Editing an antibody against a putative pterin-4-alpha-carbinolamine dehydratase

The target is a putative bacterial pterin-4-alpha-carbinolamine dehydratase: MADKMDARQIKEALASLPGWRLNEAYTGIKGDKSPHDAIERAFDFPDFSAAWGFMNRCALEAEKGDHHPDWSNCYNQVVVRLTTHHCGGVSELDFALARRMNAFCNQR

The starting antibody Fv, numbered sequentially along each chain: VH: EVQLLESGPGLVKPSQTLSLTCTVSGGSISDILYAWSWIRQHPGKGLEWIGYIYYDGDASYNPSLKSRVAMSVDTSKNQFSLTLSSVTAADTAVYYCARLGLAFLEFDIWGQGTLVTVSS VL: DIQMTQSPSSLSASVGDRVTIACRASQSISKNLNWYQQKPGKAPKLLIYAASTLQSGVPSRFSGSGSGTDFTLTISSVRPEDFATYFCQQGFTDSITFGQGTKVDIK

The two are predicted to dock like this:
């Protein structure tokens, strides 16, 4: 069970996590949630096949952890937002998944 | 309560391969919140990180040891392992396994440690 | 690799003294600095992570501060059970490194 991190803790952890930033006003994929913290990154790939392969690997990791991203794909770009709904913000679980996504992006 | 316990031979001859296993109890090695690490401590000296591994086998190693070290994971036994090849007396140390948190790369749970002596 | 240098290497203190231990990184690590306590014959124990956040179950007399390259562990009033060796560790890069340790002895 992962505990909610405050904005200071999030910014400190982001210092060692390239490409991710804090969004303090995330309202969910439909815009229907009260504003809360999320971390987010856009990934760019050479083509759709590379983007899709990345998403497949991330999807398996997300399912293993029962912790799923709010994300979208357009051709070679994948935009990811991570938040932990049950704590109302960002937790260590979001960082664990984000770090794995960075590792997957850098492999091949 | 999550606990870690090192096992393996306490005496290894020079030029042979050191092999150690860490057994995780009270929690799952497949928990994606964590990676799993080996750290060693030479007699009367400080701590040296060896490497860490994820449940799916993805690993990172200390560059000074990378050519001789390998780690593996066996999720069915809730275990992860270390091999260190071509050992010398300089590899004599207490070997710890530890759980690694991924937000700050902190070692929040440690095994009790096992002494490995490299001697002819 | 990021070198972590602790000072002093050892110190002596009486029960009730305020103890400070310094840790310096060879480059900025923001606040990605963790502190451990190790008693003789025992495994290290996490005290503080992220420079200043106390691990659950750690007494409030322990505190940490610093950012960038310079960090301090403080024991506000040392107790008999605090005689141990203390290590800092950076978690800023995947090439994890520890300080060489500071031994705290009773006078």

All structures and outcomes here are computed predictions, unverified by measurement.

Light G91, in CDR-L3, only grazes target S16. Is the binder improved by light G91->A?

Prediction: It appears so, and this variant becomes the parent, the base for further edits. Alanine also only grazes S16. Heavy A103 gains contact with target E92 while contacts with target E12 and S16 are lost, so the cause is unclear.

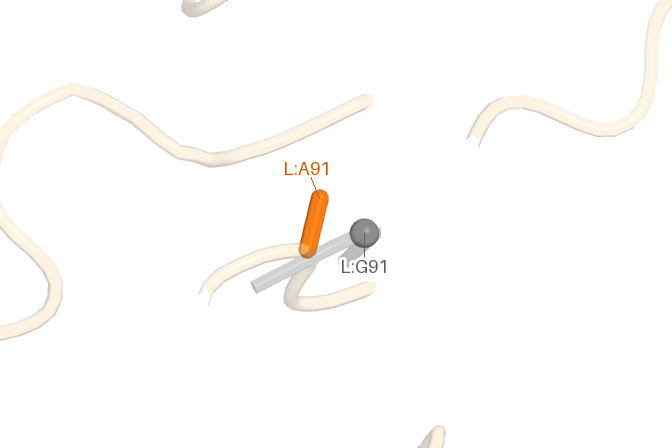
Light G91->A, old side chain gray and new orange, with no target residue (blue in other close-ups) near enough to draw. The close-ups each come from a single predicted structure, whose polar contacts are dashed; the text counts only contacts that most of the models share.

Heavy D58, in CDR-H2, forms salt bridges with target R57 and R100 and a hydrogen bond with Q107. Does heavy D58->I reduce affinity?

Prediction: No, it raises it, and the edit is kept. Isoleucine rests against target F104 and Q107, suggesting that nonpolar packing suits this spot better than charge.

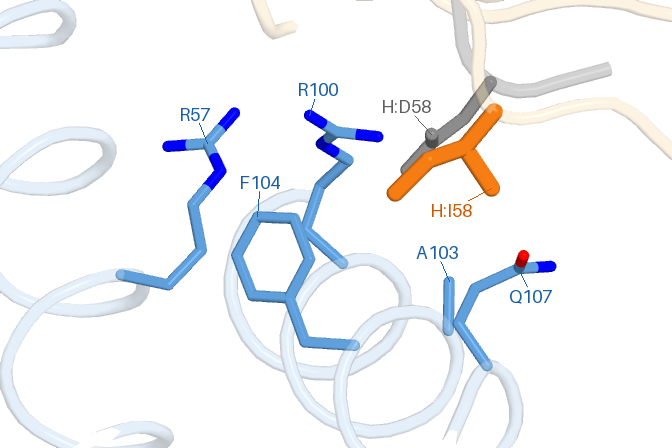
Heavy D58->I with target R57, R100, F104 and Q107.

Heavy I32 touches target K64 and G65, heavy D56 pairs with target R57 and R100, heavy F104 meets target M5 and A13, and light K31 touches target E12. What verdict would you give heavy I32->W/heavy D56->Q/heavy F104->H/light K31->H?

Prediction: Unfavourable; binding falls sharply. Tryptophan spreads over target E61, H67, L97 and their neighbours, but the salt bridges of heavy D56 vanish and heavy H104 makes only faint contact. No single edit can be blamed.

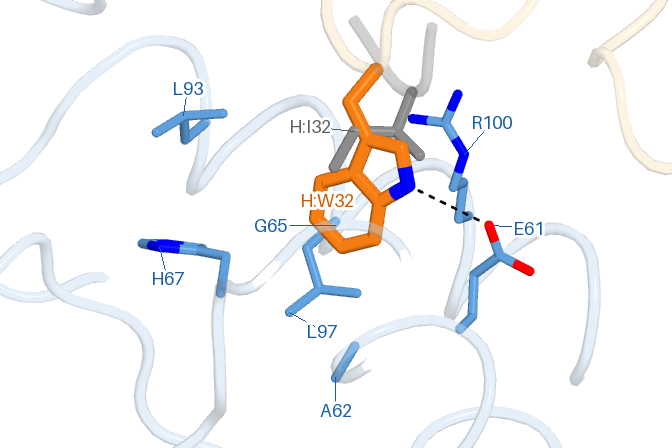
Heavy I32->W with target E61, H67, L97 and R100.

Heavy D56, in CDR-H2, bridges target R57 and R100 but lies near the like-charged E61. Would heavy D56->R bind more weakly than the parent, or more strongly?

Prediction: Far more weakly, most likely. The variant cannot be placed reliably on the target, whose arginines plausibly repel the new positive charge.

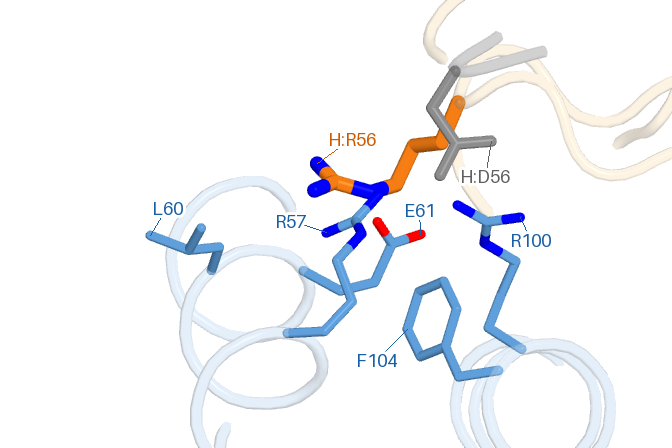
Heavy D56->R overlaid on the parent's pose, with target R57, E61 and R100.

Heavy Y55 contacts target E61 and K64, heavy D56 bridges the target arginines, heavy L102 lies on target A96 and R99, and light F92 touches target A15. Does heavy Y55->I/heavy D56->E/heavy L102->F/light F92->Y weaken or strengthen the grip?

Prediction: It weakens it greatly. No dependable bound structure emerges, so contacts cannot show which edits are responsible.

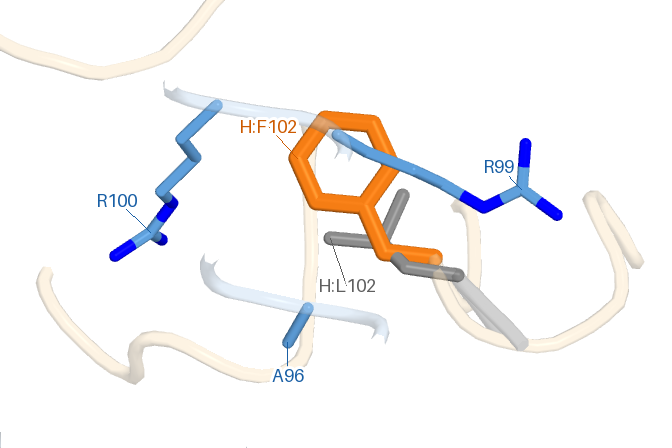
Heavy L102->F with target A96, R99 and R100.

Heavy I32, in CDR-H1, sits against target K64 and G65. Does the heavy I32->L variant still hold on as well?

Prediction: Yes, and even better, making it the new parent. Leucine lies against target E61 and K64, where its different branching may fit more comfortably.

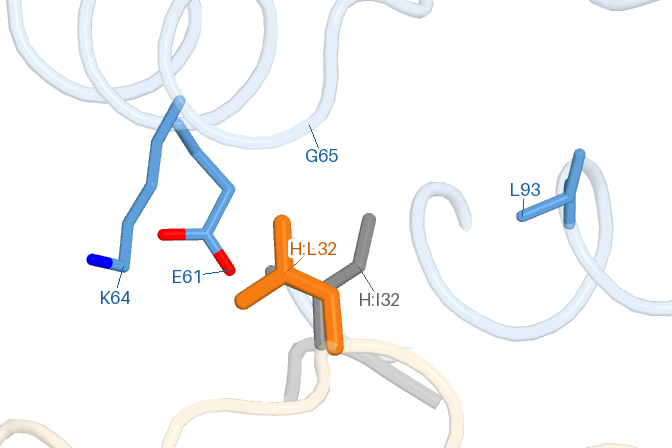
Heavy I32->L with target E61, K64, G65 and L93.

Heavy Y55, in CDR-H2, hydrogen-bonds to target E61 and packs against E61 and K64. Is the binder improved by heavy Y55->R?

Prediction: It appears not; binding worsens. Arginine forms a salt bridge with E61 but no longer packs against it, suggesting that the ring is worth more than the charge pair.

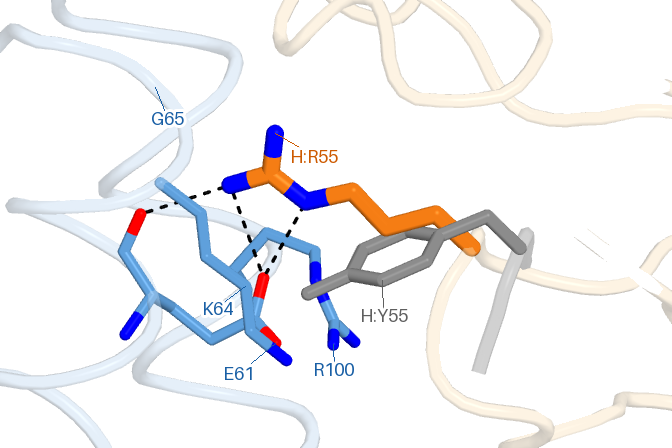
Heavy Y55->R with target E61, K64, G65 and R100.

Heavy A103 touches target E92 and F95, and light K31 touches target E12 near the like-charged R8. Light D94 and S95 have no lasting target contact. Does heavy A103->S/light K31->H/light D94->E/light S95->L reduce affinity?

Prediction: No, it raises it, and all four edits carry forward. Light E94 forms a salt bridge with target R99, and light H31 still touches target E12 without repelling R8. Either may help, though neither is tested alone. Heavy S103 only brushes the target, and light L95 makes no stable contact.

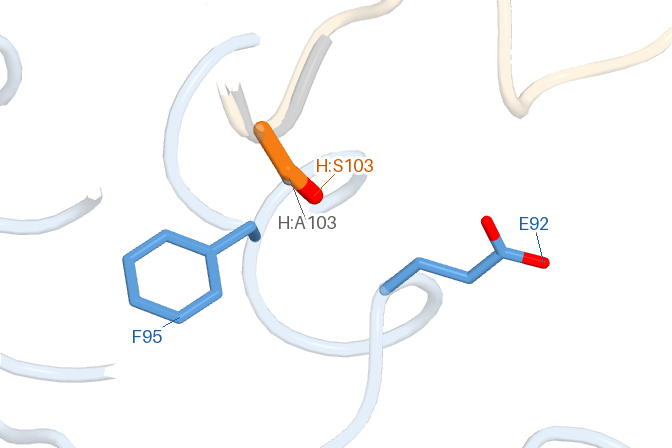
Heavy A103->S with target E92 and F95.

Heavy L33, in CDR-H1, rests on target E92 and L93. What verdict would you give heavy L33->A?

Prediction: Unfavourable; binding goes down. Alanine only skims target A96 and seems too short to replace leucine's packing.

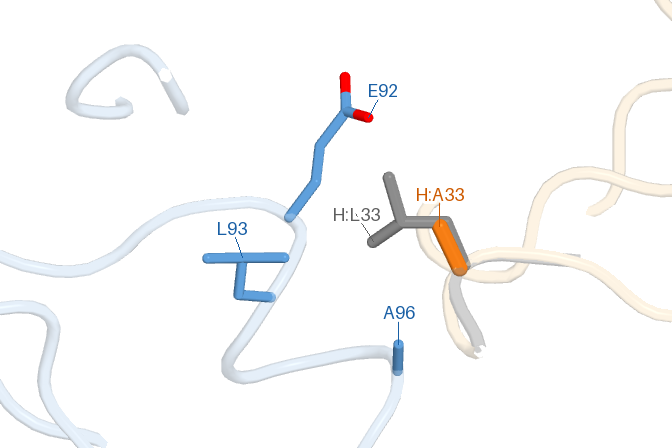
Heavy L33->A with target E92, L93 and A96.

The parent retains heavy L33 against target E92 and L93. Would heavy L33->N bind more weakly or more strongly?

Prediction: More weakly, most likely. Asparagine is nearer leucine's size but hardly engages target E92, L93 or A96. This patch probably needs nonpolar bulk.

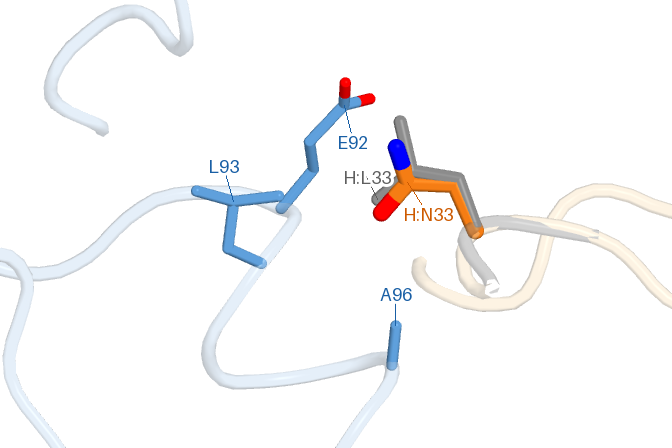
Heavy L33->N with target E92, L93 and A96.

Heavy L102, in CDR-H3, lies against target A96 and R99, and its backbone hydrogen-bonds to R99. Does heavy L102->T weaken or strengthen the grip?

Prediction: It weakens it severely. Threonine keeps the R99 interactions but loses A96, suggesting that leucine's nonpolar reach matters.

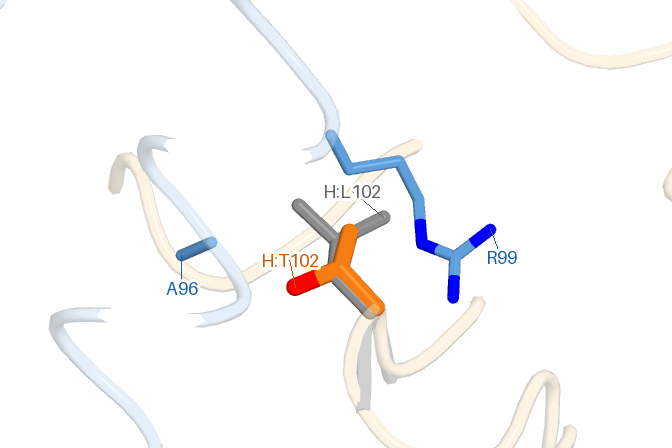
Heavy L102->T with target A96 and R99.

Heavy D56 forms salt bridges with target R57 and R100. Does the heavy D56->E variant hold on as well as the parent?

Prediction: No, it holds on less well. Glutamate keeps the R100 bridge and adds packing, but loses R57 and approaches the negative target E61. The shorter aspartate probably places the charge better.

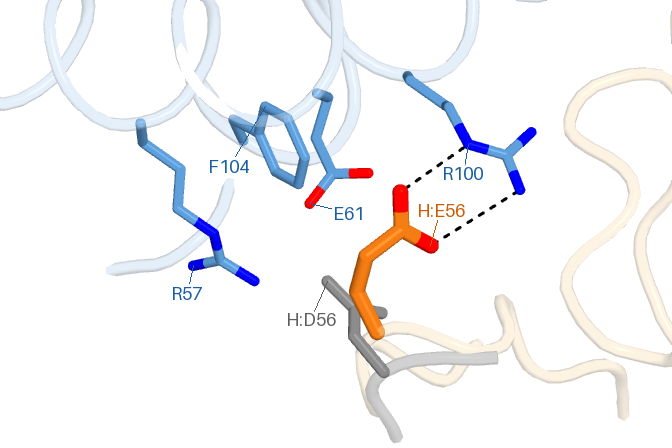
Heavy D56->E with target R57, E61, R100 and F104.

Heavy Y54, in CDR-H2, leans on target R100. Is the binder improved by heavy Y54->D?

Prediction: It appears not; binding worsens greatly. The variant has no reliable placement, so the reason is uncertain. R100, already paired with heavy D56, may benefit more from a ring than from another acid.

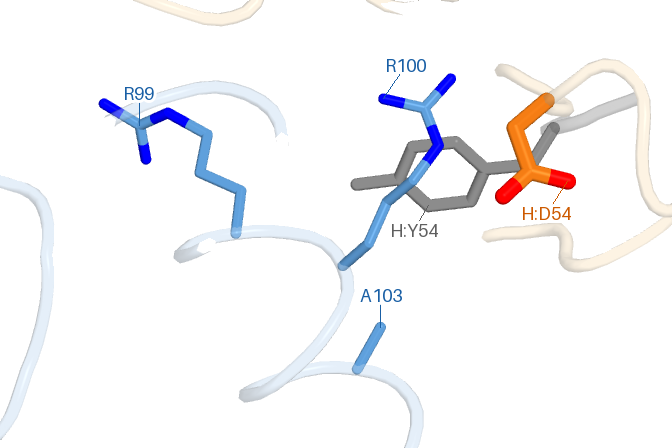
Heavy Y54->D with target R99, R100 and A103.

Heavy L105, in CDR-H3, sits against target R99. Does heavy L105->Y reduce affinity?

Prediction: Yes, by a large margin. Tyrosine adds contact with target S16 and a hydrogen bond to R99, but light E94 loses its salt bridge to that arginine. The ring may disturb the arrangement around R99.

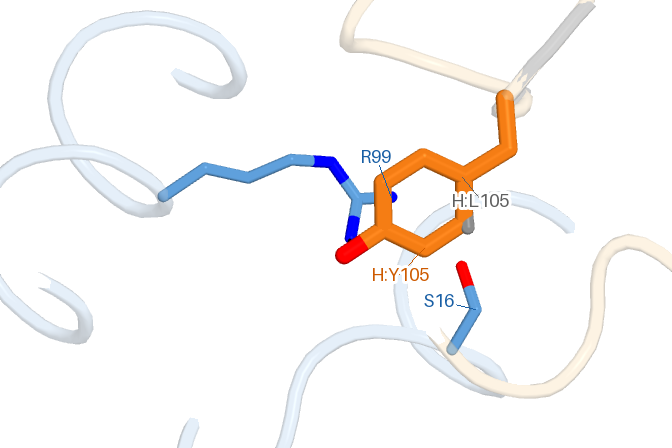
Heavy L105->Y with target S16 and R99.

Heavy I58 contacts target F104 and Q107. What verdict would you give heavy I58->M?

Prediction: Neutral; binding is about flat, and the parent keeps isoleucine. Methionine preserves those contacts and adds target A103, so either nonpolar side chain seems to serve.

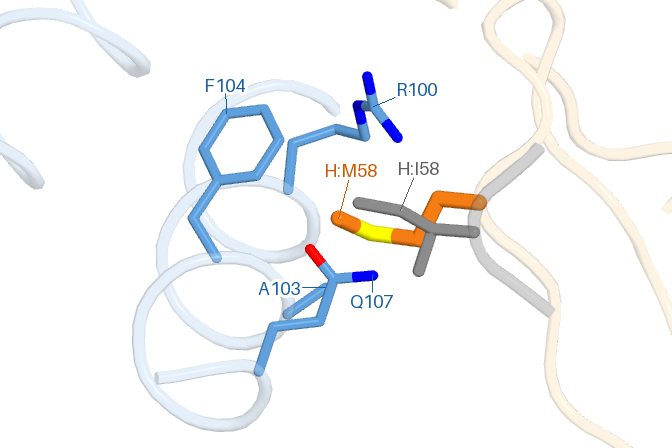
Heavy I58->M with target A103, F104 and Q107.

Heavy L102 covers target A96 and R99. Would heavy L102->W bind more weakly or more strongly?

Prediction: Much more weakly, most likely. Tryptophan keeps leucine's contacts, but packing is lost between heavy Y55 and target E61, and between heavy F104 and target E12. Its bulk may unsettle the wider interface.

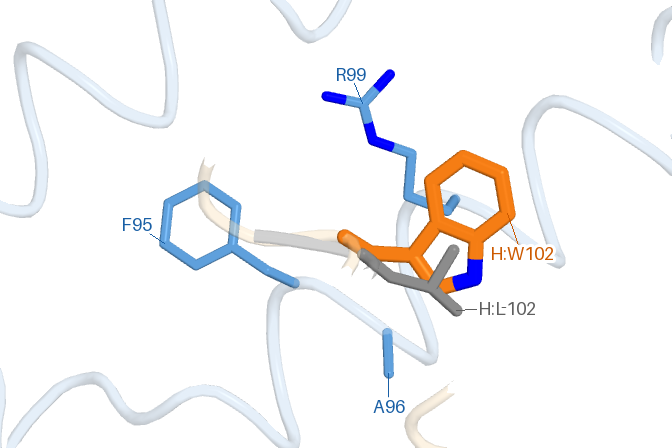
Heavy L102->W with target F95, A96 and R99.

In the current parent, heavy Y55 hydrogen-bonds to target R57 as well as E61, and rests on E61 and K64. Does heavy Y55->R weaken or strengthen the grip in this setting?

Prediction: It weakens it again. A salt bridge to E61 apparently cannot replace tyrosine's hydrogen bonds and packing. Heavy L32 also trades target E61 and K64 for G65.

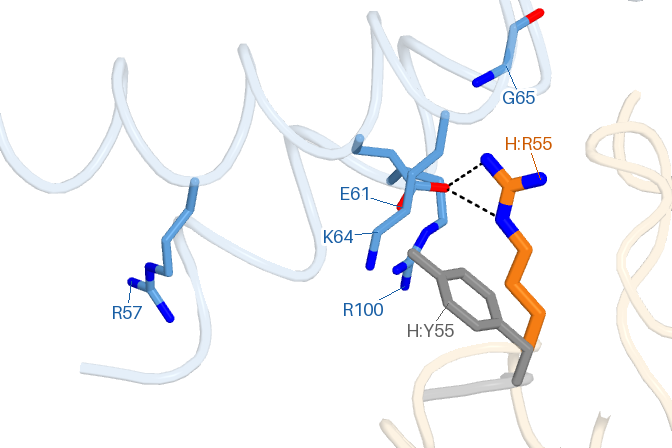
Heavy Y55->R with target R57, E61, K64 and G65.

Heavy L105 still lies against target R99. Does the heavy L105->F variant hold on as well as the parent?

Prediction: No, it holds on less well. Phenylalanine touches R99, and the backbone of heavy S103 gains a hydrogen bond to it, but the light E94 salt bridge disappears. Tyrosine does the same, which points to the ring as the likely problem.

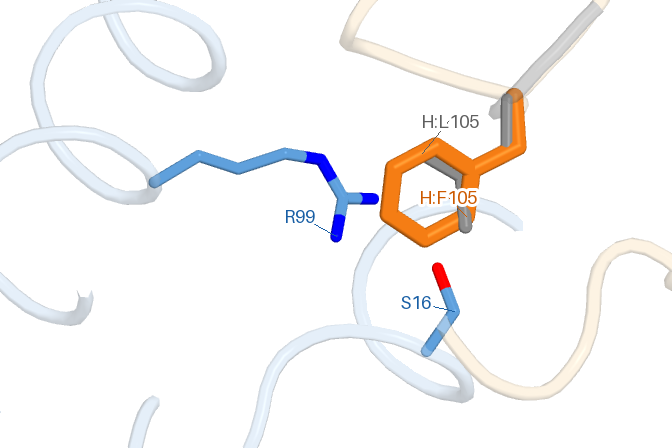
Heavy L105->F with target S16 and R99.

The best design carries heavy I32->L/D58->I/A103->S and light K31->H/G91->A/D94->E/S95->L. It has a confidently modelled interface and is predicted to bind far better than the starting antibody.

Its sequence: VH: EVQLLESGPGLVKPSQTLSLTCTVSGGSISDLLYAWSWIRQHPGKGLEWIGYIYYDGIASYNPSLKSRVAMSVDTSKNQFSLTLSSVTAADTAVYYCARLGLSFLEFDIWGQGTLVTVSS VL: DIQMTQSPSSLSASVGDRVTIACRASQSISHNLNWYQQKPGKAPKLLIYAASTLQSGVPSRFSGSGSGTDFTLTISSVRPEDFATYFCQQAFTELITFGQGTKVDIK

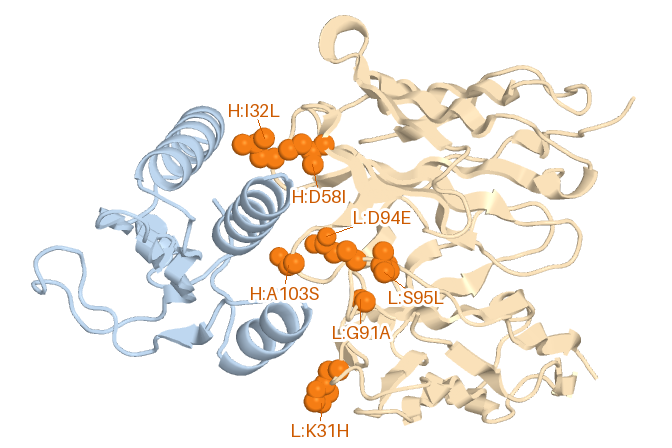
The final complex, target pale blue and binder pale orange, with side chains that differ from the start as orange spheres.

Around target R57, E61 and R100, the predictions favour tyrosines at heavy 54 and 55 and a short acid at heavy 56. They also favour nonpolar packing: leucine at heavy 32 against target E61 and K64, leucine at heavy 33 against target E92 and L93, and isoleucine or methionine at heavy 58 against target F104 and Q107.

At target R99, they favour leucines at heavy 102 and 105, probably supported by glutamate at light 94. Heavy F104 and light H31, N32 and F92 cover target M5, E12, A13 and A15, though their individual contributions are untested.

The predictions argue against replacing either of those tyrosines with a charged residue, lengthening heavy D56 or reversing its charge, making heavy L33 or L102 smaller or polar, and placing aromatic rings at heavy 102 or 105.